How does a small protein hold on to a surface where aromatic rings lie among many acidic side chains? Rings tend to favor close packing away from water, while carboxylates need water or a polar partner. That is the problem posed by this site on a bacterial DNA polymerase, approached here with a helical minibinder of 69 residues. All structures and binding effects below are computed rather than measured, and may be mistaken.

The target, which may be one domain of the polymerase: MQAACRRARAASPVSSEAAQRGELVEQAREAAALLKGRFRAARVVLFGSLAHGAWSGHDSDVDLAVEGVCGDDYWRAWEEVEAIFGRRSVDLIALETASSSLRAAVDRYGVTL

The starting binder: NPAKYFQRKFLRRFIRLLREAAKEGLAAVERVERKFARSLRKHFGDSPVARRLRKEFERRVRAAKRRLQ

The two are predicted to dock like this:
Amino acid sequence: MQAACRRARAASPVSSEAAQRGELVEQAREAAALLKGRFRAARVVLFGSLAHGAWSGHDSDVDLAVEGVCGDDYWRAWEEVEAIFGRRSVDLIALETASSSLRAAVDRYGVTL
Amino acid sequence: NPAKYFQRKFLRRFIRLLREAAKEGLAAVERVERKFARSLRKHFGDSPVARRLRKEFERRVRAAKRRLQ
């Protein structure tokens, strides 16, 4: 019985990627709750490959944009958000300092959390 | 100066990531290099600040790669 359970856990690459993507999206929602609750973020947006369905599972970052977290709180927030994702790389973008083209992409194609 | 403080913290974060990656090997260093380039573009665009930070970080990457060879 345990061999069958092990095989099910190591499901096909497609199923494994879908499960991993779902876990990352849930962690992004947890990160958003932390940013809003503890750091008073006005808005948190998931963007990049995870938001657009081009995510491959390899070295792709989790891309989050945040509005309303500034100063030293921004660096603390980035560290705490990274802790939620464990070893996965996270890029936390402060919308206040982002380029105009990045802000436009986030506003147009991002998923508000 | 808030702008210079932000730039220093940005570099310090990636230098820390680079230092950890160097313990793992060349492939990890190259992943951090790519991550830096992506994050730099997102935060600073193609600005004089971005070019200056890239130059400073690239010196650290070259040093790390030399130690791995």

Each candidate is compared with the parent sequence, the best design up to that point.

What does Arg38Tyr do in the binder's second helix, where the arginine forms a salt bridge with the target's Asp61? The mutation is predicted to be deleterious. The model finds no reliable placement for this candidate, so blaming the lost charge pair is only an inference.

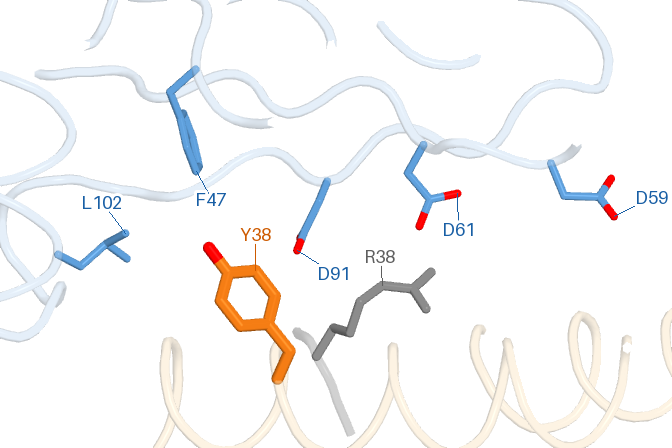
Arg38Tyr near the target's Asp59, Asp61 and Asp91, with the old side chain gray, the new one orange and target residues blue. These views use one predicted model apiece and draw its polar contacts as dashes; the description keeps to bonds found in a majority of the models.

What about Ser39Asp, replacing a neighboring serine that hydrogen-bonds to the target's Asp91? The calculation disfavors it. The binding mode becomes uncertain, plausibly because one carboxylate would face another.

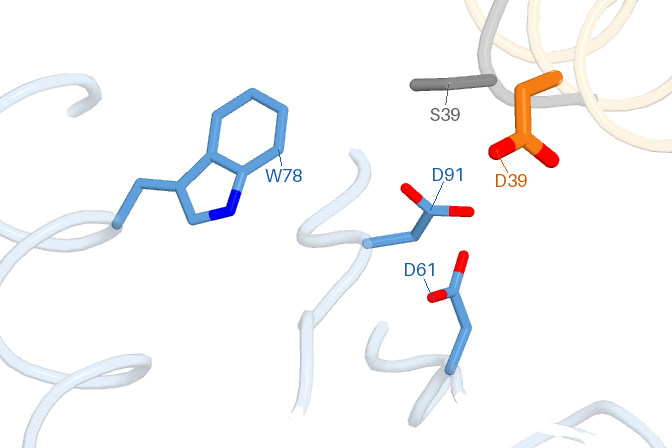
Ser39Asp with the target's Asp61, Trp78 and Asp91.

How does Arg13Glu fare in the first helix? This arginine lies against the target's Trp78, pairs with Glu82 and hydrogen-bonds to the Val90 backbone. The candidate is less likely to bind, by the model. No dependable complex emerges, and repulsion from Glu82 is a possible cause.

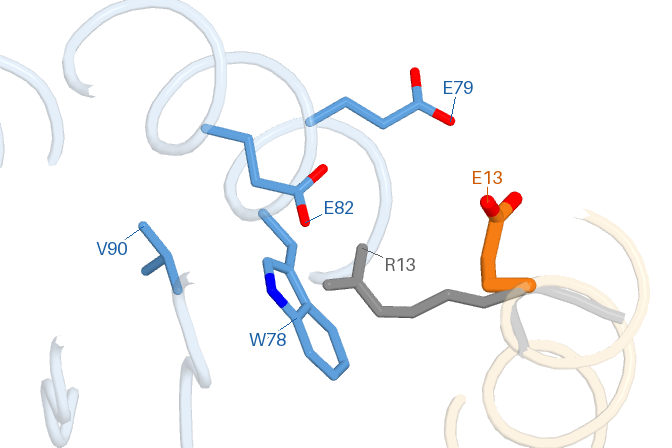
Arg13Glu laid onto the parent's pose, with the target's Trp78, Glu79, Glu82 and Val90.

What follows from His43Arg, where the second helix's histidine rests on the target's Ile93? The result is a large predicted gain. Arginine forms a salt bridge with the target's Asp91, packs against Trp78, and hydrogen-bonds to Tyr74 and the Leu92 backbone. Its long, charged side chain seems to suit both rings and acids. Elsewhere, binder Arg13 gains contact with target Trp75, and binder Lys35 pairs with target Glu82. This candidate becomes the parent sequence.

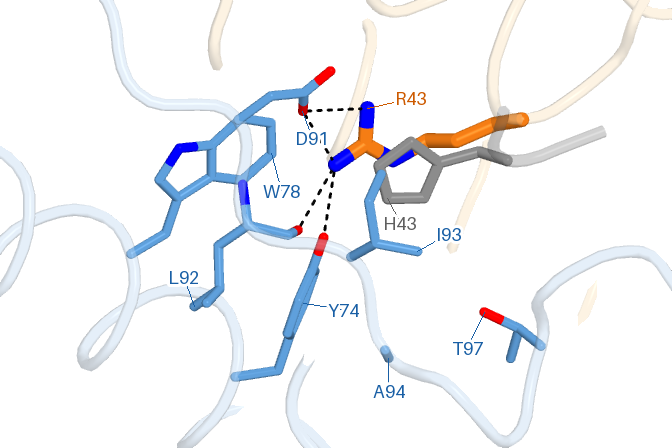
His43Arg with target residues including Tyr74, Trp78, Asp91, Leu92 and Ile93.

What does Leu17Lys do at a first-helix position with no lasting target contact? It is predicted to be beneficial. Lysine reaches the target's Glu82, and the resulting salt bridge probably explains the gain. The mutation joins His43Arg in the parent sequence.

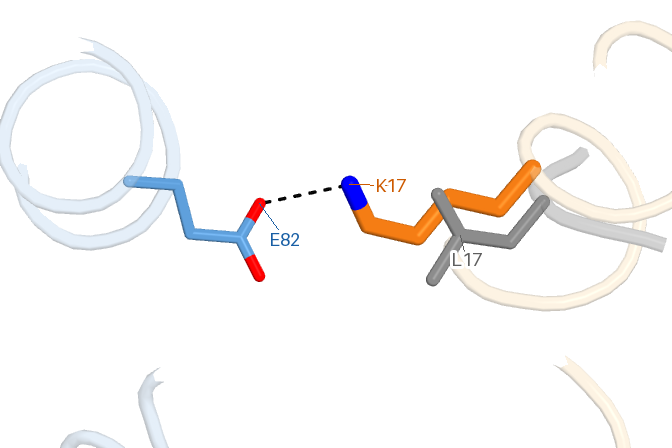
Leu17Lys with the target's Glu82.

How does the first helix respond to Phe6Asp, at a ring that nestles against the target's Tyr74 and Trp75? The change is computed to be strongly unfavorable. Aspartate only grazes Trp75, and a short, charged group is presumably a poor substitute for a broad nonpolar face.

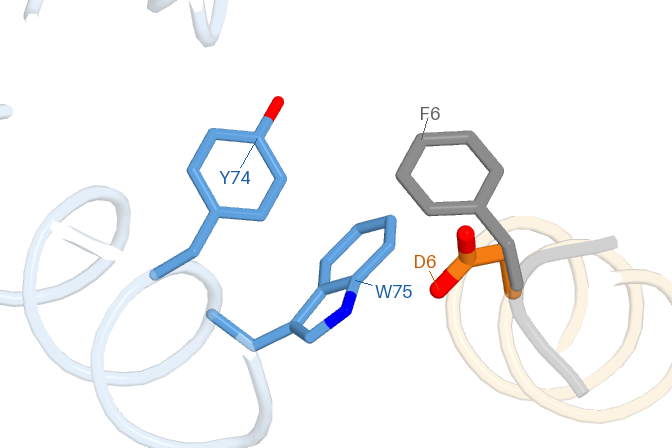
Phe6Asp with the target's Tyr74 and Trp75.

What happens with Arg43His, restoring the original residue where arginine touches the target's Tyr74, Trp78, Asp91, Leu92 and Ile93? The reversal is a predicted loss. Histidine still packs against Trp78 and Ile93, but offers Asp91 a hydrogen bond in place of a salt bridge, and the bonds to Tyr74 and Leu92 disappear. This supports a role for arginine's charge and reach, and Arg43 stays.

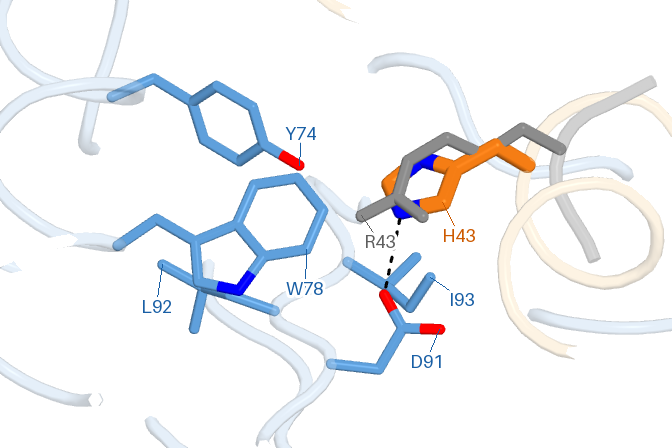
Arg43His with the target's Tyr74, Trp78, Asp91, Leu92 and Ile93.

What is the effect of Lys9Met, where the first helix's lysine lies along the target's Trp75? It is predicted to be neutral. Methionine keeps that contact, suggesting that either flexible chain can cover the ring, and binder Arg13 picks up a salt bridge with target Glu79. The parent keeps Lys9.

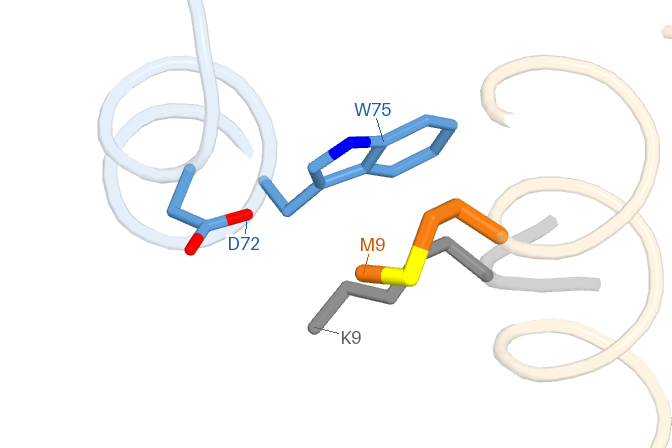
Lys9Met with the target's Asp72 and Trp75.

And Ile15Glu, at a first-helix residue with no persistent target contact? The calculation shows no clear preference. Glutamate also stays clear of the target, which may be why its charge is tolerated. It is not carried forward.

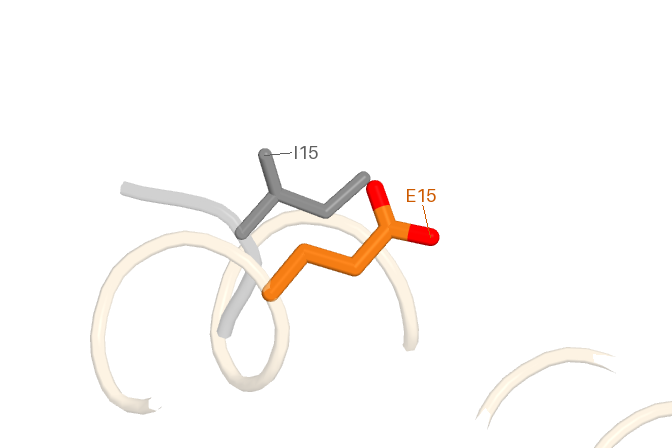
Ile15Glu, with no target residue close enough to be drawn.

Where does Phe10Ile lead, given that this first-helix ring packs against the target's Trp75? The model rates the candidate less likely to bind. Isoleucine still touches Trp75, but binder Arg13 no longer does, while binder Lys35 and Lys42 gain contacts with target Asp61 and Phe47, respectively. A branched side chain may fit the tryptophan less well than a flat ring, though the contacts alone do not settle this.

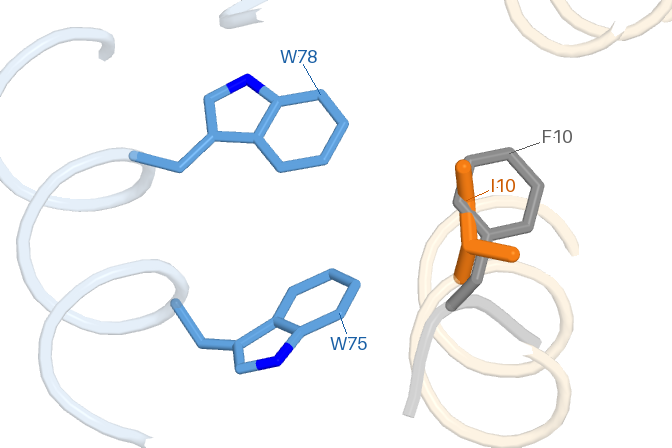
Phe10Ile with the target's Trp75 and Trp78.

What comes of Phe6His, another substitution for the ring beside the target's Tyr74 and Trp75? It is disfavored by the calculation. Histidine retains Trp75 but loses Tyr74. Together with the aspartate result, this suggests a preference for a larger, less polar side chain.

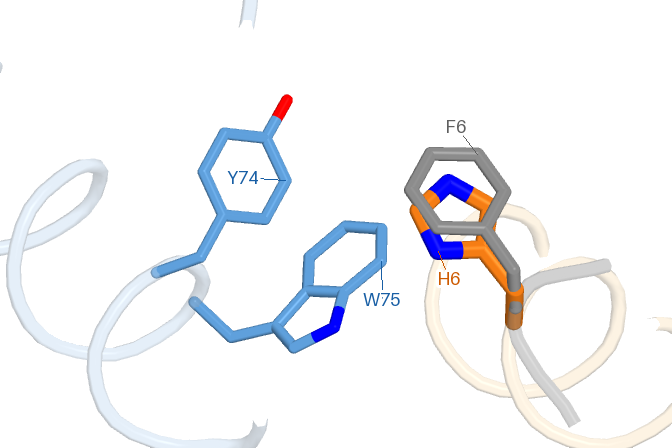
Phe6His with the target's Tyr74 and Trp75.

How does Arg13Phe compare, now that this arginine packs against the target's Trp75 and Trp78 and pairs with Glu82? The mutation is computed to be favorable. Phenylalanine gives up the salt bridge but lies against Trp75, Trp78 and Glu79. Ring packing probably outweighs the lost charge, especially as binder Lys17 already partners Glu82. Binder Lys9 also gains a salt bridge to target Asp72, binder Lys35 gains hydrogen bonds to target Ser89 and the Val90 backbone, and binder Phe6 loses target Tyr74. The parent sequence now carries Arg13Phe + Leu17Lys + His43Arg.

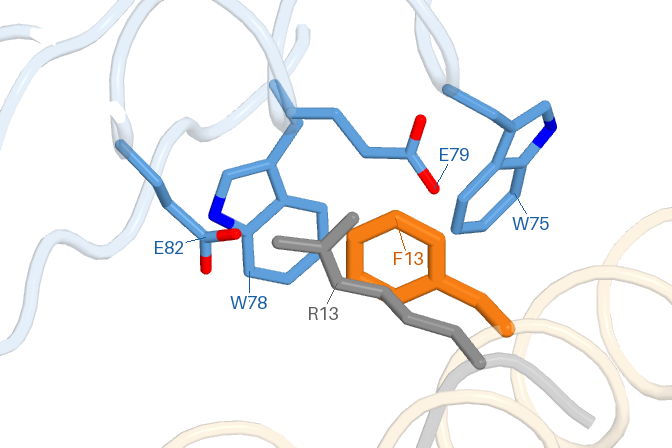
Arg13Phe with the target's Trp75, Trp78, Glu79 and Glu82.

What does Phe13Leu make of that same position against the target's Trp75, Trp78 and Glu79? A large predicted loss follows. Leucine still touches the tryptophans but not Glu79. Binder Tyr5 and Lys9 lose their packing and salt bridge, respectively, with target Asp72, although binder Arg34 pairs with target Asp59. Hydrophobicity alone seems insufficient, and the broad ring may help seat the whole helix.

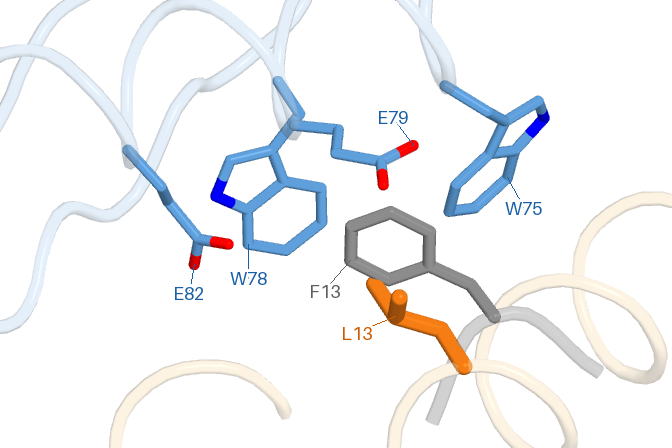
Phe13Leu with the target's Trp75, Trp78, Glu79 and Glu82.

What about Arg38Glu, where the arginine now pairs with the target's Asp61 and hydrogen-bonds to Ser89? This is predicted to be deleterious. Glutamate puts negative charge beside Asp61, and binder Lys35 loses its own hydrogen bond to Ser89. Since tyrosine is also disfavored here, the position probably needs positive charge, beyond simply avoiding repulsion.

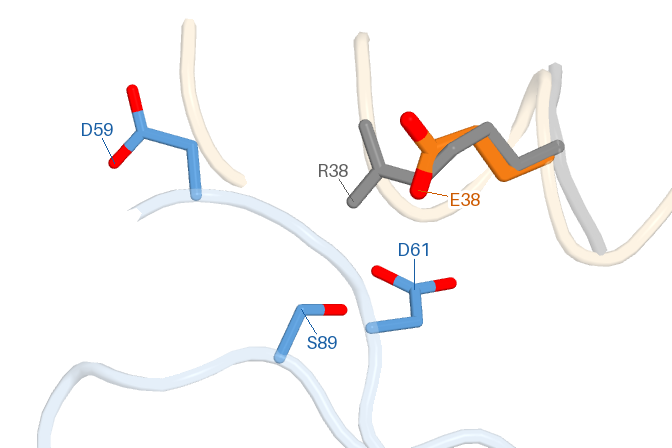
Arg38Glu with the target's Asp59, Asp61 and Ser89.

How does Arg31Gln play out, replacing a second-helix arginine that sits near the like charge of the target's Arg87? The predicted effect is negligible. Glutamine removes that encounter but makes no steady contact of its own, so any repulsion was probably weak. The parent keeps Arg31.

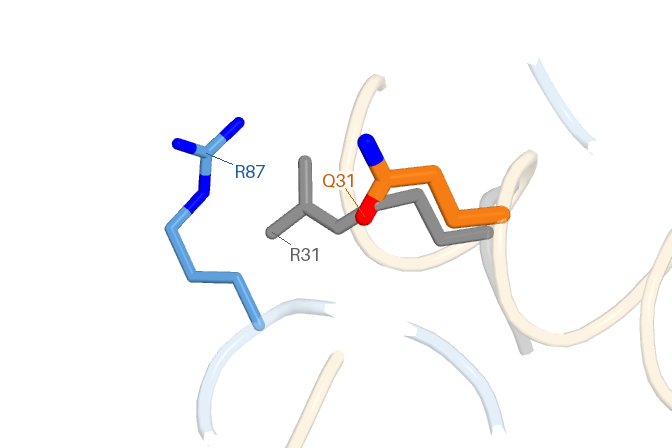
Arg31Gln with the target's Arg87.

What does Glu24Arg change, at a first-helix position without a regular target partner? By the model, binding is about as likely as before. The new arginine finds no partner either, which probably explains the indifference, although binder Arg31 no longer sits close to target Arg87. The parent sequence is unchanged.

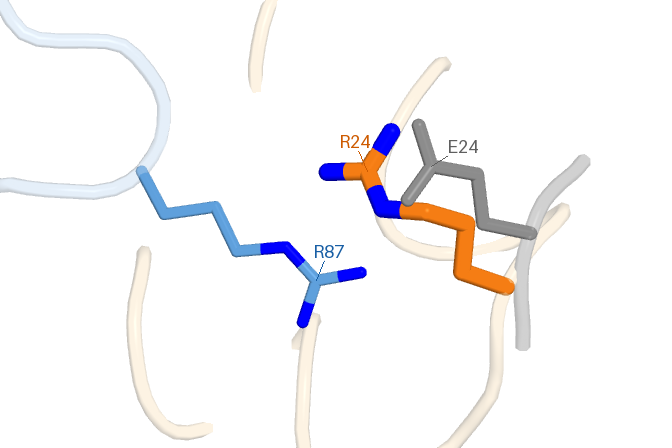
Glu24Arg with the target's Arg87.

Which design comes out on top? It is Arg13Phe + Leu17Lys + His43Arg, a large predicted gain over the start, with a confidently modelled interface.

Its sequence: NPAKYFQRKFLRFFIRKLREAAKEGLAAVERVERKFARSLRKRFGDSPVARRLRKEFERRVRAAKRRLQ

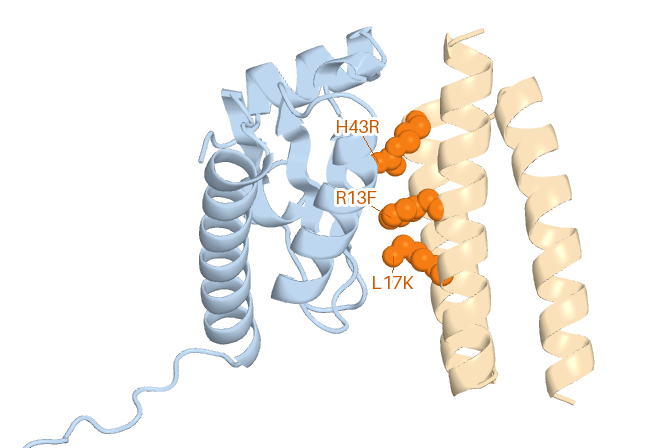
The final complex, with the target pale blue, the binder pale orange and side chains that differ from the start as orange spheres.

What, then, does this target want from a binder? On the first helix, the predictions favor phenylalanine at binder positions 6, 10 and 13, clustered on the target's Trp75, with Phe13 also covering Trp78. Around these rings they favor positive charge facing the acids: binder Lys17 at target Glu82, binder Arg38 at target Asp61, and especially binder Arg43, which joins the target's Asp91 to its aromatic patch. Binder Tyr5, Phe14, Arg16, Lys35 and Lys42 add modelled contacts but are not tested individually, while positions 9, 15, 24 and 31 tolerate the substitutions tried. The calculations argue against acidic side chains at binder positions 6, 13, 38 and 39, against giving up the arginines at 38 and 43, and against trading the phenylalanines at 6, 10 and 13 for smaller side chains, even hydrophobic ones.